# Substitutions in a minibinder against a uracil-DNA glycosylase-like protein

The target is the uracil-DNA glycosylase-like domain-containing protein of Spongospora subterranea: MSTRSITCRAASFLPIMDTRDCSSPVLLILGSAPGVVSLQKQEYYGHPSNHFWRILENLFDIPAELPYRERCRRVIQRRIVLWDVCHEFNRTGSSDSSIHGITVNAIEQLIARLPSIQTIACNGQQAARLLNRHTRLPADIRVVTLPSSSPAHAIKNAVLAKTELWRNILGCELLDQIV

The starting design is a 67-residue minibinder: MTTFAEALEAVQSMPDPRVRIPVRVPGTDRVTVIEVTLTPDSIDPDDPEEREDIRAVADLLRAAAAQ

The two are predicted to dock like this:
Amino acid sequence: MSTRSITCRAASFLPIMDTRDCSSPVLLILGSAPGVVSLQKQEYYGHPSNHFWRILENLFDIPAELPYRERCRRVIQRRIVLWDVCHEFNRTGSSDSSIHGITVNAIEQLIARLPSIQTIACNGQQAARLLNRHTRLPADIRVVTLPSSSPAHAIKNAVLAKTELWRNILGCELLDQIV
Amino acid sequence: MTTFAEALEAVQSMPDPRVRIPVRVPGTDRVTVIEVTLTPDSIDPDDPEEREDIRAVADLLRAAAAQ
Repeated sequence: MSTRSITCRAASFLPIMDTRDCSSPVLLILGSAPGVVSLQKQEYYGHPSNHFWRILENLFDIPAELPYRERCRRVIQRRIVLWDVCHEFNRTGSSDSSIHGITVNAIEQLIARLPSIQTIACNGQQAARLLNRHTRLPADIRVVTLPSSSPAHAIKNAVLAKTELWRNILGCELLDQIV
Repeated sequence: MTTFAEALEAVQSMPDPRVRIPVRVPGTDRVTVIEVTLTPDSIDPDDPEEREDIRAVADLLRAAAAQ
């Protein structure tokens, strides 16, 4: 594991969702907290090595080369909400294991406001652990853990491999609603 | 665009290893604060992930100085 050389104290972003509450989102994707590249850009998954937007391109036909605001608009159209578990946090580098000193977002309130959400998909194990530790969710919400979109290996086709894992975990019933 | 060598020099030569950087949230009038703490002797310039982190901090420092 590489030594983390940069430590940030910051707040995560507002959720990517329709502010008028006229959409019926079915999927909430939760990360743990943004890293420094994402904080600098003020964009979800802004690190150029992160596979997130390329995975969404493969799954949902949201071209990764679009401007960020347009990518977010397409996410909303696909009935997807993006957020993070942490509200305020400290982290060193881009490693989720370094996250500490947190407050959590009001995820329970978001779920109550958006009753169409069927599935919460945690992007990575740390997001899943934080969600489980800090929230109590209705039993009828399906919670799944996705392999992290952060790069873990310098191998060919990691994006395509993660895409198929995400597809299988999310499942065809959910994905059919996102068309 | 700043070369990586320039970004690394900017980060390594900070006189105060802790800075509070206000950042405007794009498309809004909200401001958030990023507090960055640097440990220069722990930086690995050959780690691709750290290279992008270093560039991001340098960009934050330049933006803050321009205000």

The site includes the target's N-terminal loop, the strand from I6 to A11, a helix bearing V36, V37, L39 and Q40, and nearby loop residues such as Q42, H47 and S94. The binder's second strand pairs with the target strand through backbone hydrogen bonds, while its second helix lies against the target helix.

All structures and outcomes here are computed predictions, not measurements. Each step starts from the best design so far, and substitutions are always in the binder.

## Step 1: E49D

E49, in the binder's second helix, rests against target H47 and S94 and hydrogen-bonds to the latter. Is E49D something I'd regret ordering, binding-wise?

Prediction: No, it improves predicted binding and is kept. D49 trades those contacts for a salt bridge with target R4. Binder S42 and E50 also engage target S5, while binder E52 leaves target P48. The shorter acid may suit a fit closer to the target's N-terminal loop.

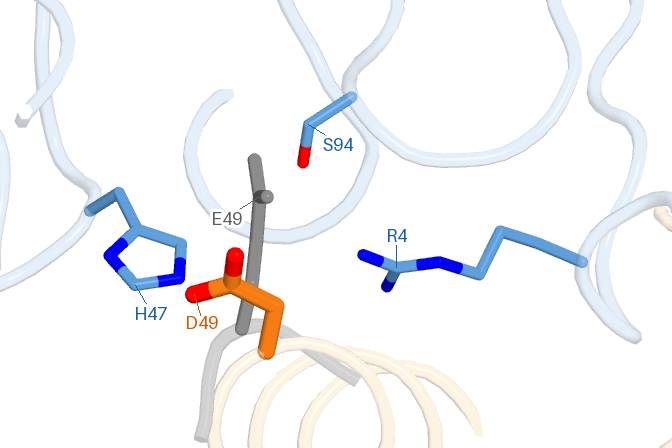
E49D, with the old side chain in gray, the new one in orange, and target R4, H47 and S94 in blue. Dashes in these pictures mark polar contacts in a single prediction; only those that persist from model to model count as bonds in the text.

## Step 2: D53T

Binder D53, a turn further along the helix, touches target V36. Does binding rise after D53T?

Prediction: No, modelled binding falls, so D53 stays. Threonine touches both target I6 and V36, and binder E52 gains contacts, but binder S42 loses target S5 and binder V57 loses target I6. A β-branched residue, with its bulk beside the backbone, may sit poorly in this helix.

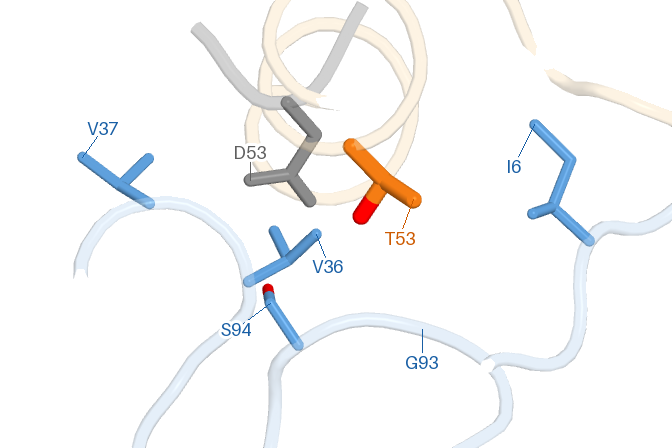
D53T beside target I6, V36, V37, G93 and S94.

## Step 3: V23N and D47E

V23, in the binder's first strand, meets target Q42, and binder loop residue D47 forms a salt bridge with target R4. Do V23N and D47E sacrifice binding strength?

Prediction: Yes, much predicted strength is lost, and both are dropped. N23 only grazes Q42, and E47 holds no lasting target contact. Either the lost valine packing or the longer acid's geometry could be responsible.

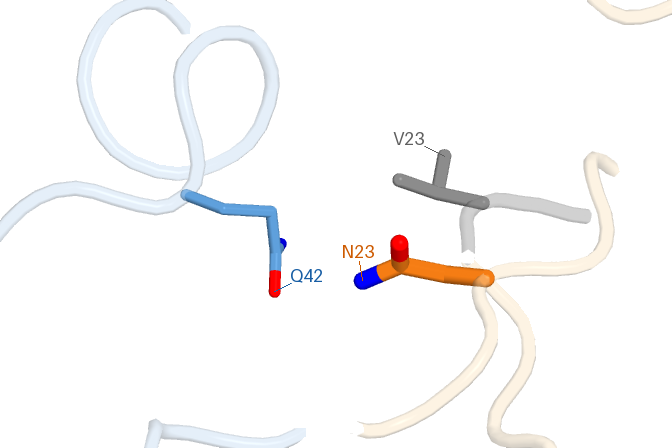
V23N beside target Q42.

## Step 4: P26H and V33I

Binder loop residue P26 lies against target Q42, while V33 in the second strand only brushes target R9 and A10. Would I regret ordering P26H with V33I?

Prediction: Probably; computed binding gets far worse, and neither is kept. H26 contacts target Y68 instead of Q42, I33 remains marginal, and binder L38 loses target I6. Removing proline or enlarging the strand residue might shift the binder, but their effects cannot be separated.

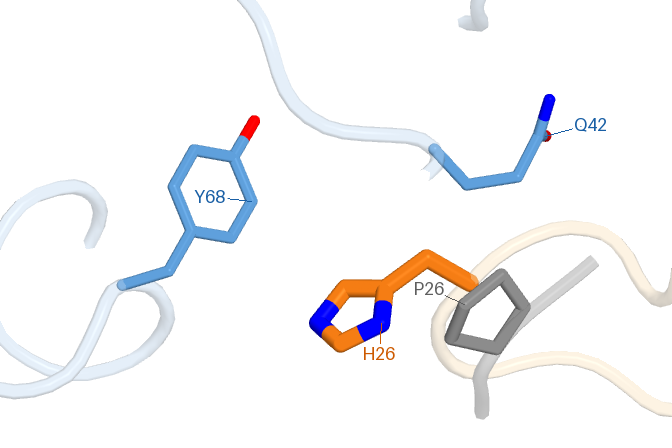
P26H with target Q42 and Y68.

## Step 5: L38F

L38, at the end of the binder's second strand, touches target I6. Does L38F raise binding?

Prediction: Yes, predicted binding rises, and F38 is carried forward with D49. Phenylalanine keeps I6 and also reaches target S5. Its broad ring probably covers more of the stretch where the target's loop becomes a strand.

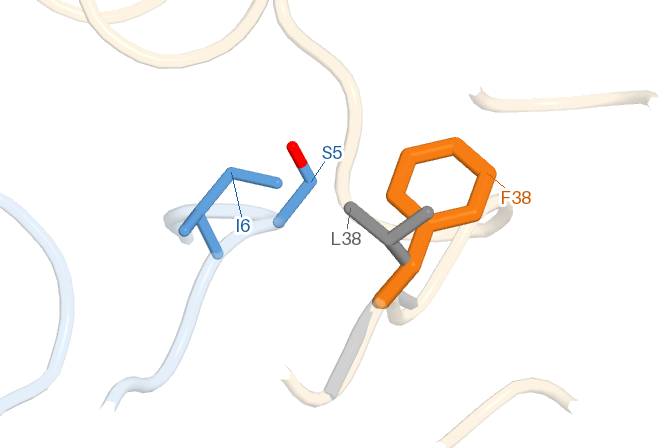
L38F with target S5 and I6.

## Step 6: P26Y and E50L

Binder P26 touches target Q42. E50, in the second helix, lies against target R4 and hydrogen-bonds to the backbone and side chain of target S5. Do P26Y and E50L cost binding strength?

Prediction: Yes, the expected loss is large, and the pair is discarded. Y26 meets target Y68, but L50 has no stable partner. Binder F38 also loses S5, and binder D47 loses its bridge to R4. Leucine's side chain cannot hydrogen-bond, which plausibly loosens this region, though Y26 may contribute.

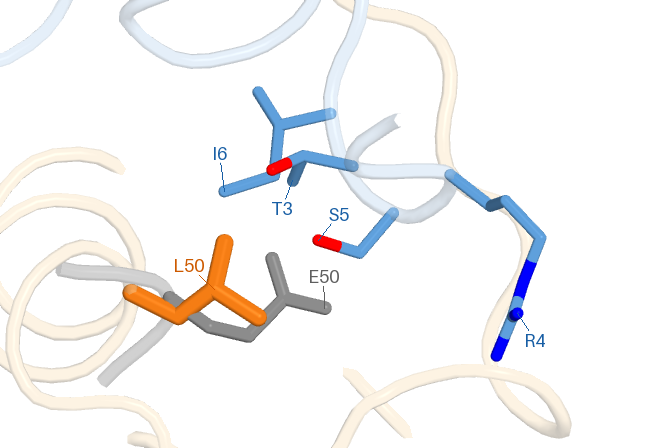
E50L beside target T3, R4, S5 and I6.

## Step 7: L60I

L60, late in the binder's second helix, leans on target Q40. Is L60I an order I'd regret?

Prediction: Probably; modelled binding is far worse, so L60 stays. Isoleucine still touches Q40, but binder I34 loses target A10, and binder D53 exchanges target V36 for a hydrogen bond to target S94. Moving the branch nearer the backbone may shift the helix, although the contacts hardly explain so large a loss.

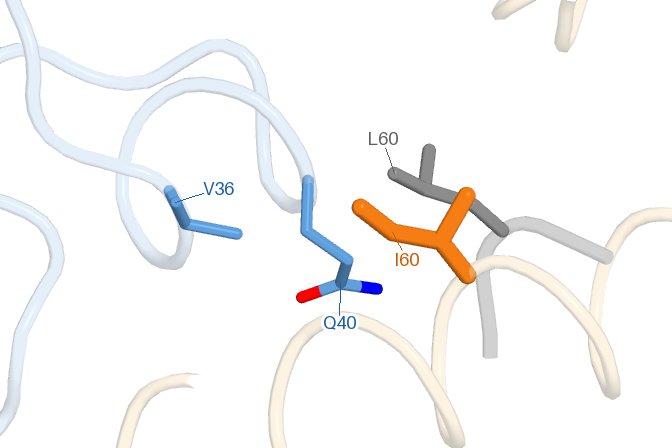
L60I with target V36 and Q40.

## Step 8: I34A

I34, in the binder's second strand, nestles among target C8, A10 and L39. Does binding rise after I34A?

Prediction: No, predicted binding falls sharply, and I34 is retained. The variant cannot be placed reliably on the target, so its contacts are unknown. Alanine is probably too small to fill this hydrophobic patch between the target's strand and helix.

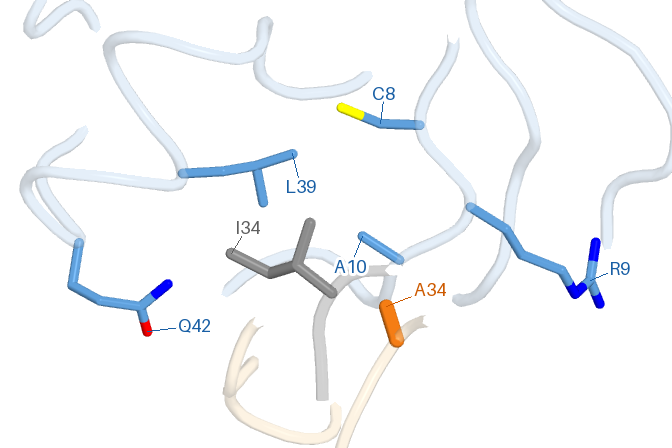
I34A laid onto the earlier design's pose, with target C8, R9, A10, L39 and Q42.

## Step 9: I43M and D59E

Binder loop residue I43 skims target S5, and D59 in the second helix touches target Q40. Do I43M and D59E sacrifice binding strength?

Prediction: Yes, computed strength drops steeply, and the pair is set aside. No dependable bound arrangement emerges, so contacts offer no explanation. Flexible methionine might support the binder's loop less well, but neither substitution is tested alone.

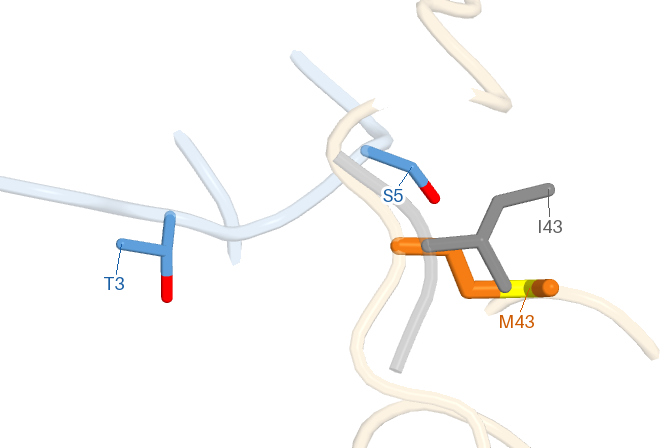
I43M overlaid on the earlier design's pose, with target T3 and S5.

## Step 10: D59N and L60F

Binder helix residues D59 and L60 both contact target Q40. Would I regret ordering D59N with L60F?

Prediction: Probably; predicted binding is far worse, and both are rejected. The binder's position becomes uncertain. The rigid ring may not fit where leucine does, though the lost charge at 59 could also matter.

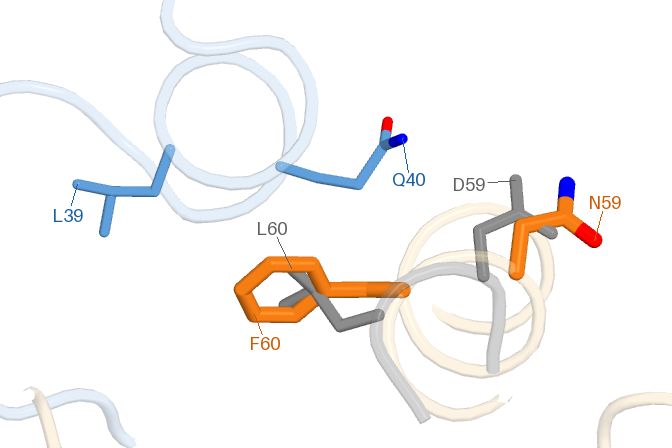
L60F and D59N laid onto the earlier design's pose, with target L39 and Q40.

## Step 11: A56N

A56, in the binder's second helix, sits against target V37 and Q40. Does A56N increase binding?

Prediction: No, expected binding falls a long way, and A56 stays. There is no trustworthy model of this complex. Alanine lets helices approach closely, so a larger, polar side chain probably crowds the junction.

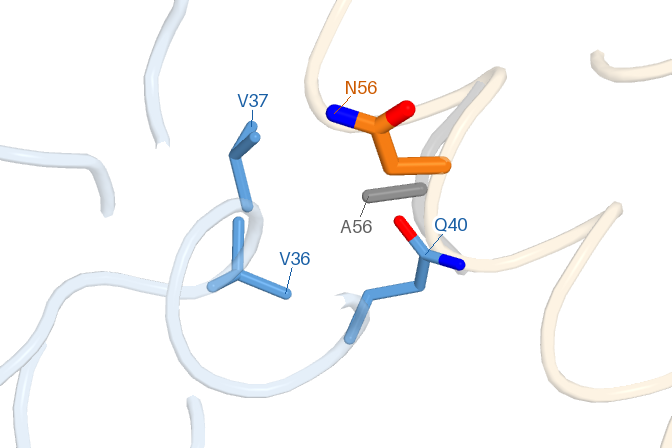
A56N overlaid on the earlier design's pose, with target V36, V37 and Q40.

## Step 12: E50I

Binder helix residue E50 contacts target R4 and hydrogen-bonds to target S5. Does E50I give up binding strength?

Prediction: Yes, a great deal of modelled strength, so E50 remains. I50 makes no persistent contact, binder F38 loses S5, and binder D47 loses R4, although binder D53 gains a hydrogen bond to target S94. The same losses accompany leucine in step 6, suggesting that glutamate's hydrogen bonds hold the target loop in place for its neighbours.

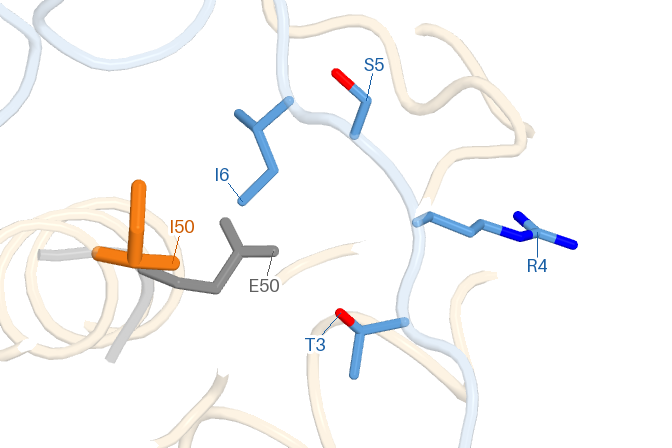
E50I beside target T3, R4, S5 and I6.

## Step 13: D47S

Binder loop residue D47 pairs its charge with target R4. Is D47S something I'd regret ordering?

Prediction: Probably; computed binding gets much worse, and D47 is kept. The variant finds no convincing position on the target. Serine cannot form a salt bridge, and glutamate also loses this one in step 3, so both charge and reach may matter.

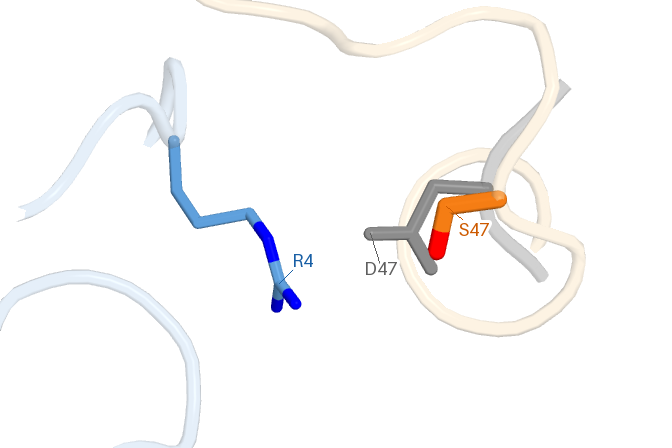
D47S laid onto the earlier design's pose, with target R4.

## Step 14: L60R

Binder L60 meets target Q40 where the two helices adjoin. Does binding rise after L60R?

Prediction: No, predicted binding falls steeply, and the substitution is dropped. How this variant would dock is unclear. A long, charged side chain may disrupt snug packing, and the isoleucine and phenylalanine variants are also consistent with a need for leucine's particular shape.

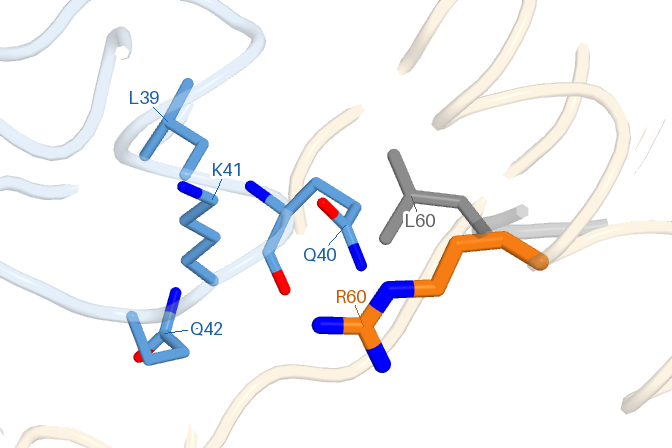
L60R overlaid on the earlier design's pose, with target L39, Q40, K41 and Q42.

## Step 15: E52F

E52, in the binder's second helix, lies against target H47. Does E52F sacrifice binding strength?

Prediction: Yes, the expected loss is large, so E52 stays. No reliable placement shows what the ring would touch. A flexible, polar side chain may suit this histidine's surroundings better than a bulky, hydrophobic one.

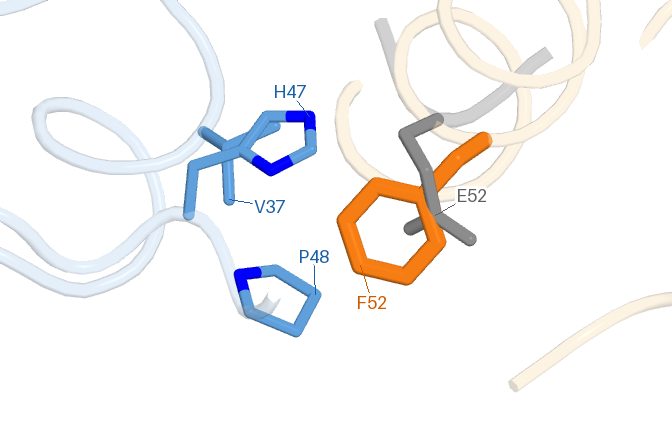
E52F laid onto the earlier design's pose, with target V37, H47 and P48.

## Step 16: P26R and D59E

Binder loop residue P26 touches target Q42, and binder helix residue D59 touches target Q40. Would I regret ordering P26R with D59E?

Prediction: No, predicted binding improves, and both are carried forward. R26 hydrogen-bonds to the backbone of target K41 and Q42, forms a salt bridge with target E43, and rests on target Y68. E59 still touches Q40.

Histidine and tyrosine at 26 also reach Y68 but make none of these polar contacts, so arginine's long reach and charged tip offer a plausible explanation. The gain still belongs to the pair, since neither is tested alone. It also suggests that the loss in step 9 involves I43M, rather than D59E by itself.

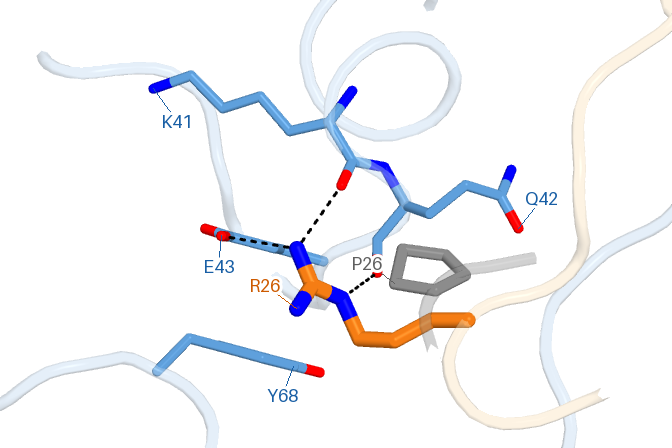
P26R with target K41, Q42, E43 and Y68.

## Step 17: D53T

In the best design so far, binder helix residue D53 touches both target I6 and V36. Does D53T raise binding in this setting?

Prediction: No, modelled binding falls, and D53 is retained. Threonine has the same two partners, while binder D49 shifts its hydrogen bonding from target H47 to target S94 and binder S42 gains target S5. A loss in two backgrounds suggests a cost from β-branching or the missing charge, which the contacts cannot distinguish.

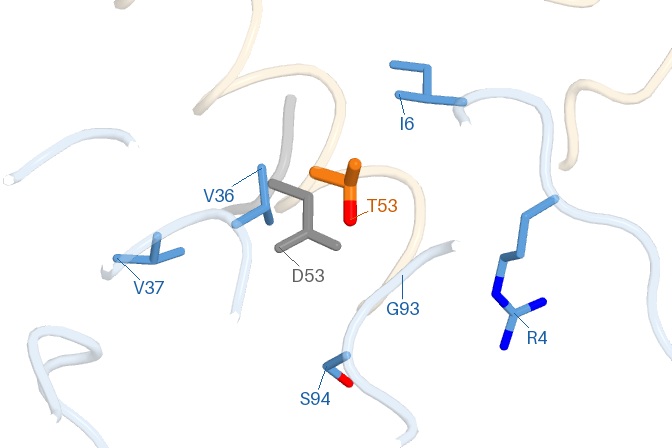
D53T with target R4, I6, V36, V37, G93 and S94.

## The resulting design

The best design overall carries P26R, L38F, E49D and D59E, and is predicted to bind far better than the start: MTTFAEALEAVQSMPDPRVRIPVRVRGTDRVTVIEVTFTPDSIDPDDPDEREDIRAVAELLRAAAAQ

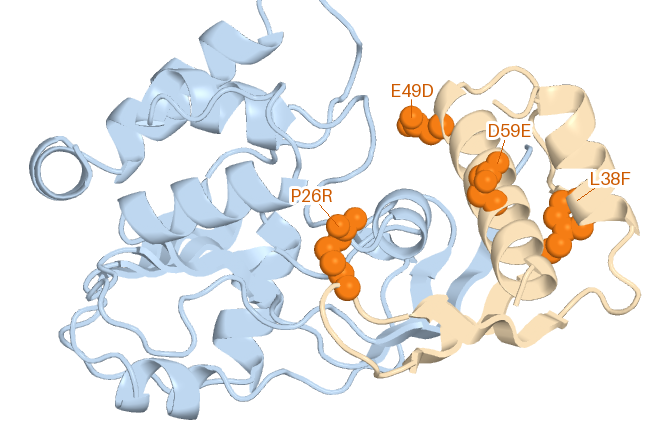
The whole final complex, with the target in pale blue, the binder in pale orange, and side chains that differ from the start as orange spheres.

## What this target wants

The predictions favor a paired strand, with the backbones of binder E35, T37 and T39 hydrogen-bonded to target R9, T7 and S5. Substantial hydrophobic side chains support it: isoleucine at binder position 34 against target C8, A10 and L39, and phenylalanine at 38 beside target S5.

Around the target's N-terminal loop, they favor well-placed acids. Binder D47 pairs with target R4, and binder E50 hydrogen-bonds to target S5. Aspartate is also preferred to glutamate at binder position 49, although its partner varies and is target H47 in the final complex.

Along the target helix, the favored binder residues are aspartate at 53, a small alanine at 56 and leucine at 60, with glutamate at 52 beside target H47. Arginine at binder position 26, reaching target K41 to E43, is favored together with glutamate at 59.

The predictions argue against hydrophobic replacements at binder positions 50 and 52, removing the charge at 47, shrinking 34, enlarging 56, and β-branching at 53 or 60. Position 60 appears especially particular, since even leucine's isomer brings a large predicted loss.